# A nanobody against a Ramlibacter Rid family hydrolase

A proline near the start of the target chain offered a rigid, nonpolar ring in a loop otherwise rich in charged residues. That loop, a helix and the C-terminal tail formed the binding site on this Rid family hydrolase from Ramlibacter. The binder was a 118-residue nanobody.

Target sequence: MSRIERLPARAPGRSGGSAYKDLVFAVATADDRSVGLKGQAAQALAKIGELLMAQGSDRARILTASVYLADISQKADFEAAWSEWVTADPAEWPMRSCVQAGLPPGILVEVVAAGVRSAPVE

Starting nanobody: EVQLVESGGGLVQAGGSLRLSCAASGSTSISLVQRWYRQAPGKQRELVASIYIGGRTQYVDSVKGRFTISRDNAENTLYLQMNSLKPEDTAVYYCWDLVFNEGFGKYWGQGTQVTVSS

Folding the sequences together gives this model.
């Protein structure tokens, strides 16, 4: 029976990451809400990278990314942070969806990513 | 704040074994990933083995079947069992820890020398 693996909970009722077989999942928002969208996106993306690494993946192995913006009219600021963060090799670029969503006060972006683990482990 | 201290290095003949230890101290934190790296003279530091919070392990091809990473959570200690040692395994070995408390923290030990003589 395959087991669901989970990172330790950061808040009651949820985890920042989980995995099943070779698939890993991560979700993040920025910790510092006082900055604009590009800054919050950079923070969220950095956290996604760490959460993927903690589960045996990395930003070069992302299958999909779902991006939720509080205000889609500011998508260009998100794109700037994304372009600085994503790998330079187009063969590694994930499928991505970027849409507007209602987010908690002060949160300008939320990112959910699914990726695959690196080479097999014991 | 976490401090990592390696021990167990030394001089050993080819074919021999060593067990490296990495004791962690400092603030209570949850380790998400722990690793051993090594750096041979004149070379870049390279990943040797990883152990993830769920117990999954990963090894570089050159050490598979010879090295075993493990941890003792009660003693907060990471281990690397090194068998069938070769002169090519000569390096300074470093432990590394990715922890999460109120944010992500990455910590390195100061290293322990392993020397394998032919």

All structures and outcomes here were predicted by a structural model, and none was verified by measurement. Residues were numbered sequentially along each chain, without an antibody numbering scheme. Each candidate was built from, and compared with, the best design so far, called the parent sequence.

At the start, binder I30, L32 and I53 gathered around that proline, target P8. Binder Y52 lay over target A54, Q55 and G56 at the end of the helix. CDR3 ran along the helix, where its K106 paired with target E50, and reached target R10 through F100.

## CDR2 between the helix and the proline loop

For binding to the target, Y52I was predicted to be detrimental. The parent's CDR2 tyrosine had covered target A54, Q55 and G56, whereas the isoleucine variant could not be placed reliably. A broad ring probably suited this stretch of exposed backbone better than a short, branched side chain.

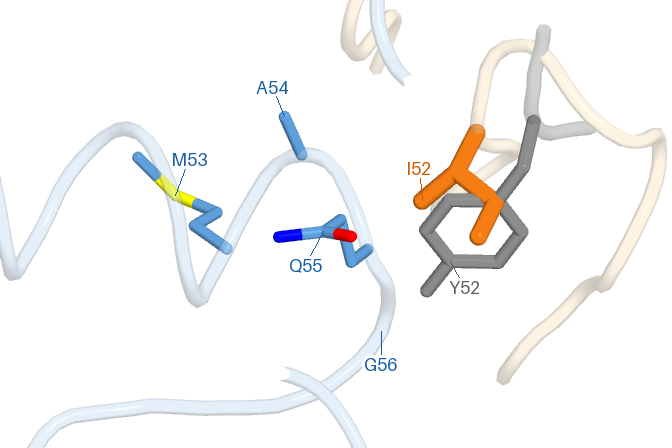
Y52I beside target M53, A54, Q55 and G56, with the old side chain in gray, the new one in orange and target residues in blue. The close-ups each come from a single predicted structure, whose polar contacts are dashed; some don't hold up in repeat predictions, and the text doesn't count them.

Grafting Y52R and I53V onto the parent sequence loosened its predicted grip. Again the model settled on no dependable arrangement. The pair replaced the ring over the helix end with a flexible cation and shortened the side chain touching target P8, and either could have contributed.

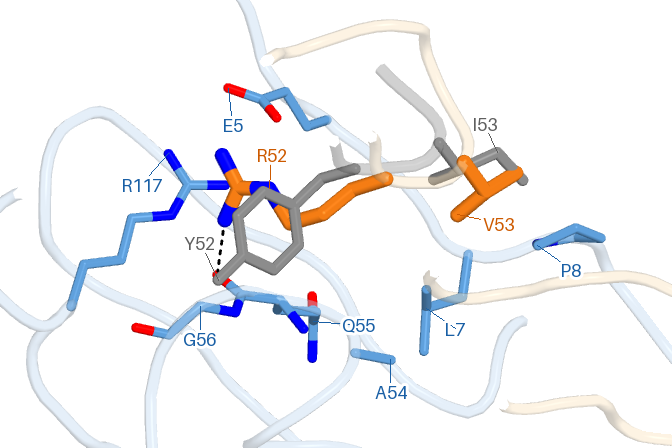
Y52R and I53V near target L7, P8, A54, Q55 and G56.

The bottom line on I53W was improved binding in the model. Isoleucine had reached only target P8, while tryptophan lay against both L7 and P8. Aromatic rings stack well on proline, and the wide indole likely buried more of this nonpolar patch. The candidate became the parent sequence.

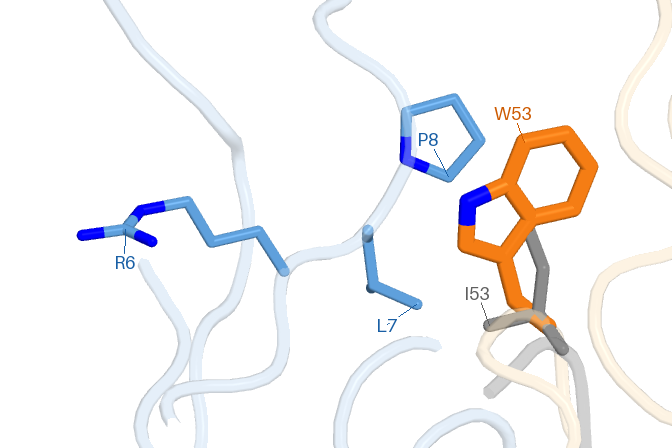
I53W beside target R6, L7 and P8.

## The helix face and its flanking loop

Against the parent sequence, G54A with L98F was predicted to bind more strongly. In CDR2, glycine had made no lasting contact, and the new methyl group met target E5. In CDR3, leucine had rested on target M53 and A54, and phenylalanine extended that coverage to E50. Both plausibly added buried surface, though their shares could not be separated. Both were carried forward.

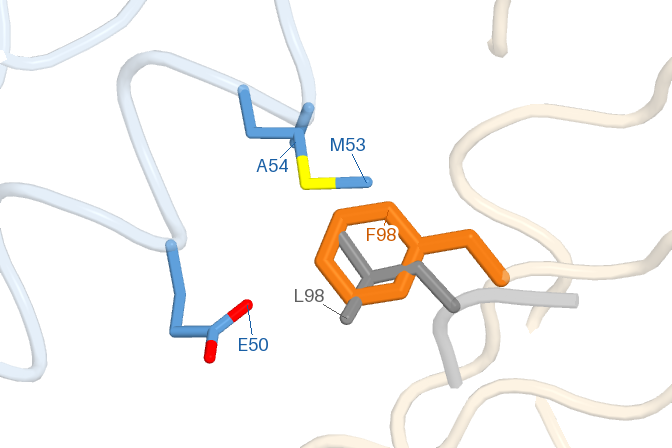
L98F against target E50, M53 and A54.

Together, N101S, E102D and K106R pushed predicted binding upward. CDR3 positions 101 and 102 had no persistent target contact before or after. Arginine kept the lysine's salt bridge to target E50, but both position 106 and binder W96 lost touch with target M53. These contacts did not explain the gain. All three substitutions entered the parent sequence.

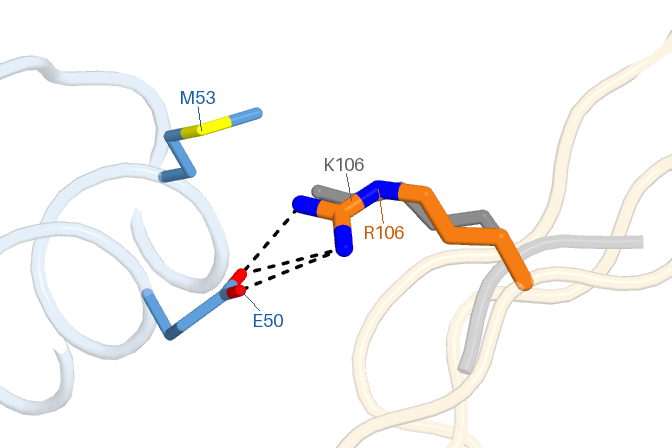
K106R near target E50 and M53.

With F100L and G105A, computed binding came out stronger than for the parent sequence. Leucine leaned on target R10 as phenylalanine had, and position 105 stayed clear of the target. Replacing glycine might have steadied CDR3, or leucine might have fitted the arginine's aliphatic stem better, but the contacts gave no evidence either way. Both were kept.

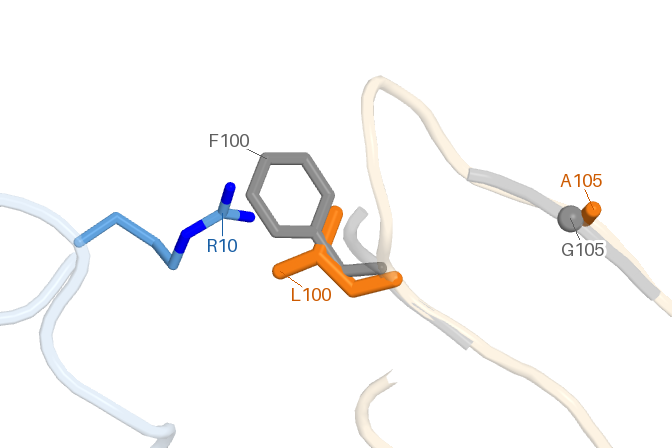
F100L and G105A, with target R10.

The pair F98S and L100G was predicted to be highly detrimental. In the parent, binder F98 had covered target E50, M53 and A54, and L100 had met R10. With both hydrophobic side chains gone, the model could not dock the nanobody convincingly, probably because CDR3 had too little surface left to bury.

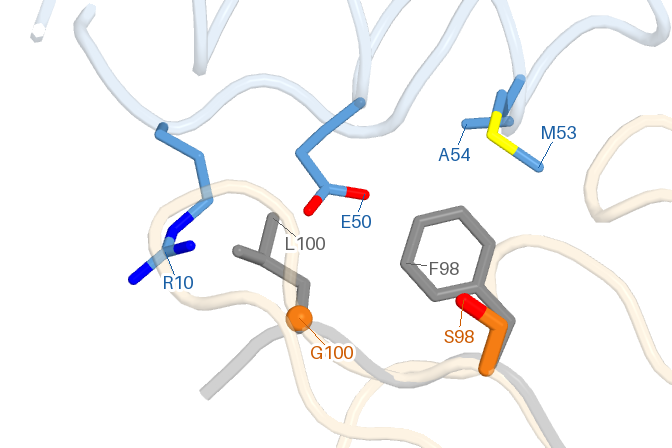
F98S and L100G laid onto the parent's pose, near target R10, E50, M53 and A54.

Grafting on W53L and L100F greatly loosened the modelled grip. Leucine still touched target L7 and P8, and phenylalanine still touched R10. Elsewhere, binder W96 regained target M53, and binder D61 moved away from the like-charged target E122. None of this obviously accounted for the drop, although the earlier gain from I53W suggested that leucine covered the proline patch less fully.

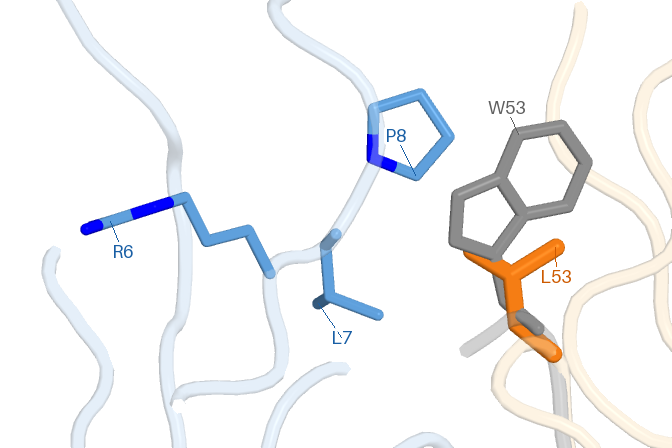
W53L beside target R6, L7 and P8.

## The rim and centre of the site

For Y59E, the bottom line was that predicted binding was essentially unaffected. The CDR2 tyrosine had only grazed target V121, and glutamate merely brushed P120. Such a peripheral position apparently had little to gain or lose from the target's tail. The parent sequence kept its tyrosine.

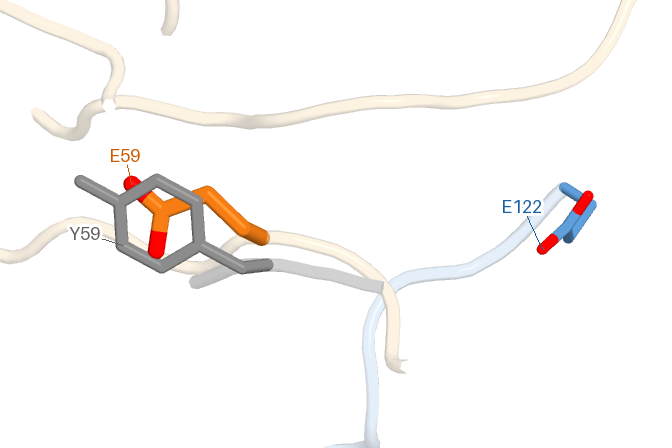
Y59E near target E122.

Compared with the parent sequence, A54Y with F98M was much weaker in the model. Binder A54 had touched only target E5. Tyrosine added contact with Q55 and R117, hydrogen bonding to R117 and to the Q55 backbone. Methionine at 98, however, retained E50 while losing target M53 and A54. Lost helix coverage may have outweighed the new bonds, or the tyrosine may itself have crowded the site.

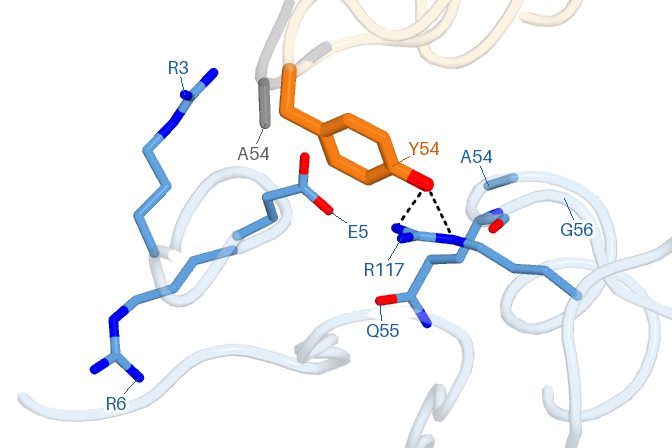
A54Y among target E5, Q55 and R117.

V33Y and Y59K together drove predicted binding sharply downward. The CDR1 valine had touched target A54, and tyrosine reached M53 as well, while lysine at 59 gave up the faint contact with V121. Binder W53 gained a hydrogen bond to the target R6 backbone, and binder D61 left target E122. However, binder Y52 lost target Q55, and binder R56 lost the salt bridge it had by then formed with target E5. The bulkier residue at 33 may have displaced CDR2.

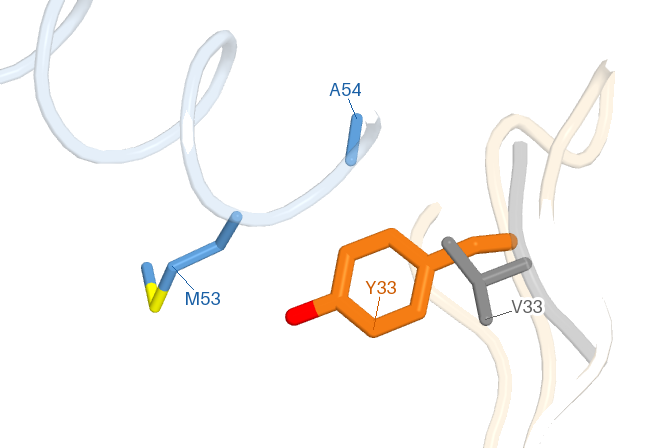
V33Y beside target M53 and A54.

## CDR3 beside the helix and the arginine

With F104D, binding was predicted to be far weaker than for the parent sequence. Phenylalanine had lain against target E50 and L51. The nanobody now adopted a different pose, in which aspartate formed salt bridges with target R10 and K47 but sat near the like-charged target D31. The ion pairs apparently could not replace a nonpolar ring on the helix.

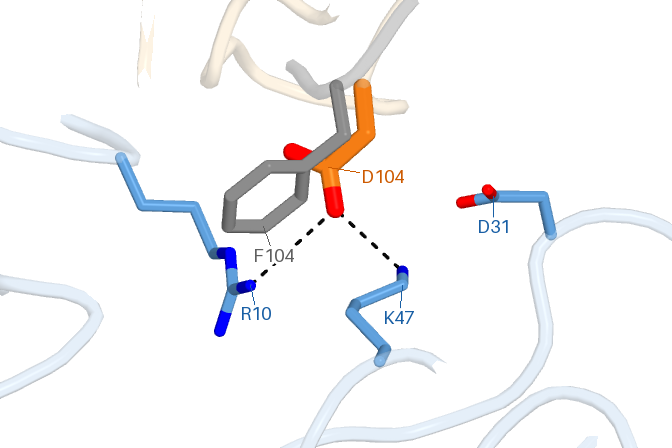
F104D with target R10, D31 and K47, the old binder laid onto the new pose.

L100W with F104H was computed to be very detrimental to binding. Tryptophan stayed against target R10, as leucine had, but binder S101 lost its backbone hydrogen bond to that arginine. Histidine touched and hydrogen bonded to target E50 yet no longer reached L51, while binder W96 regained target M53. The loss of L51 echoed F104D, though the tryptophan could also have disturbed the loop.

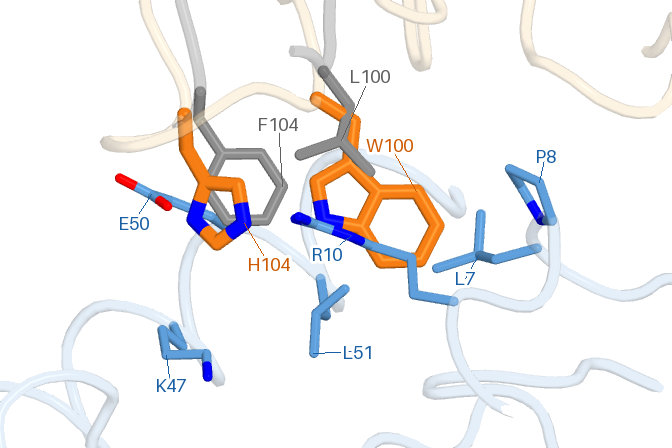
F104H and L100W near target R10, E50 and L51.

## Aromatic and charged positions across the interface

Introducing Y52T and R56M severely loosened the predicted grip. In the parent's CDR2, Y52 had covered the helix end, and R56 had paired with target E5 while lying against the like-charged R117. The variant had no trustworthy placement. It had lost both a ring and a salt bridge, so the cost of changing R56 alone remained unknown.

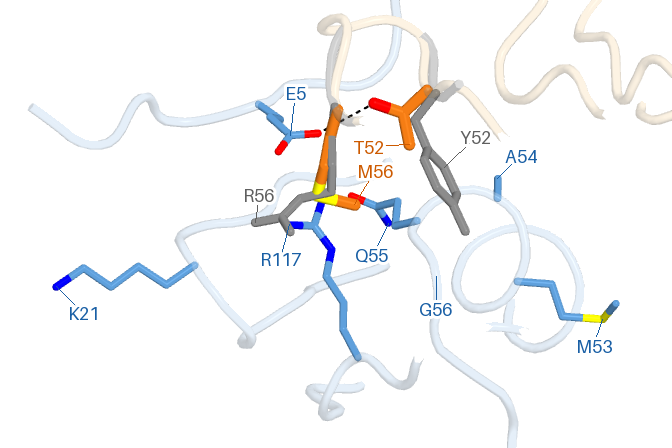
R56M and Y52T near target E5, A54, Q55, G56 and R117.

The verdict on L100W with F104I was much poorer predicted binding. Tryptophan added target P8 to the existing R10 contact, and binder D61 moved away from target E122. Isoleucine at 104 kept target E50 but lost L51. As every replacement of F104 had lost L51, the ring's reach seemed to matter beyond hydrophobicity alone, although L100W again clouded the comparison.

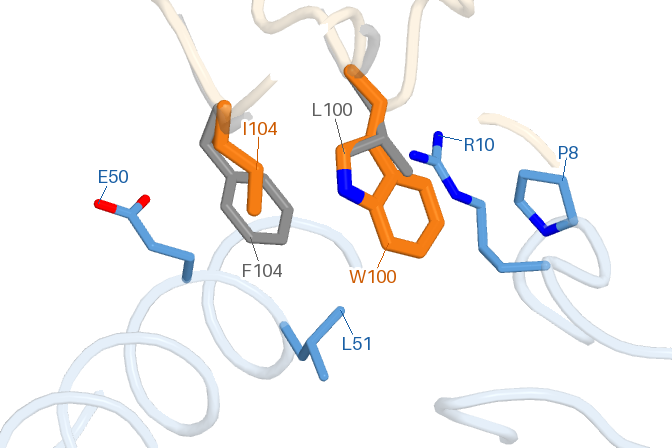
L100W and F104I with target P8, R10, E50 and L51.

Set against the parent sequence, V33P, R56D and Y59S were together predicted to bind far more weakly. No credible complex emerged. Proline could have distorted the strand at 33, where valine had met target A54, and aspartate could have repelled target E5, the arginine's former partner. Serine replaced only a glancing contact with target V121.

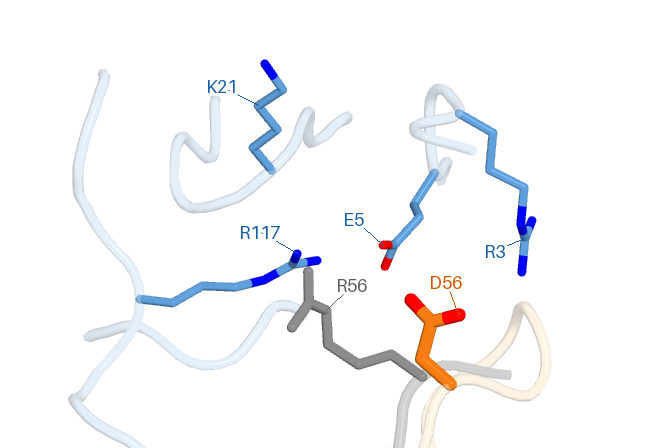
R56D laid onto the parent's pose, near target R3, E5, K21 and R117.

Y52S pushed modelled binding steeply downward. Serine made no sustained contact where tyrosine had covered target A54, Q55 and G56. Binder W53 gained a hydrogen bond to the target R6 backbone, and binder D61 left target E122, but binder R56 lost its salt bridge to E5 and binder F98 lost M53. The ring therefore seemed to help seat both CDR2 and CDR3.

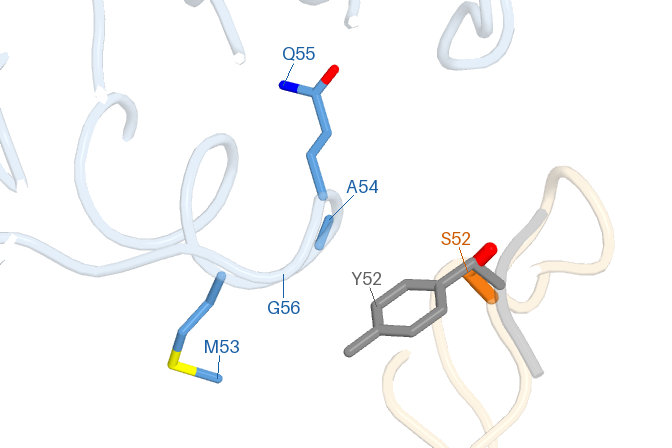
Y52S beside target M53, A54, Q55 and G56.

## What the target favored

The best design carried I53W, G54A, L98F, F100L, N101S, E102D, G105A and K106R. It was predicted to bind far better than the starting nanobody, with a confidently modelled interface.

Final nanobody: EVQLVESGGGLVQAGGSLRLSCAASGSTSISLVQRWYRQAPGKQRELVASIYWAGRTQYVDSVKGRFTISRDNAENTLYLQMNSLKPEDTAVYYCWDFVLSDGFARYWGQGTQVTVSS

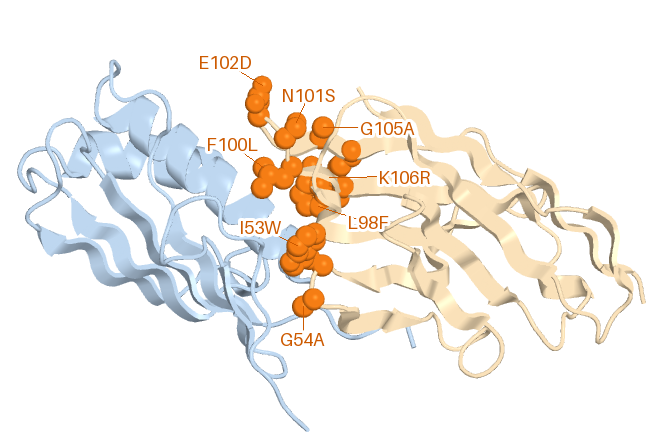
The final complex, with the target in pale blue, the binder in pale orange and the side chains that differ from the start as orange spheres.

The predictions favored aromatic rings over the target's small nonpolar patches. Single substitutions supported binder Y52 over target A54, Q55 and G56, W53 on L7 and P8, and F104 on E50 and L51. Binder F98 across target E50, M53 and A54 fitted the same pattern, though it was only ever changed in combination.

Around these rings, the favored design kept modest aliphatic side chains: I30 and L32 at target P8, V33 at target A54, binder A54 at E5, and L100 at R10. Binder R56 and R106 supplied positive charge for target E5 and E50, although neither was tested alone. Position 59 tolerated glutamate.

The changes to avoid, according to the model, were removing the ring at 52 and making 104 acidic. Combinations that shrank 53, 98 or 104, or enlarged 33 or 100, also fared badly. New hydrogen bonds and salt bridges did not rescue predicted binding in any candidate that had given up one of the interface's core aromatic contacts.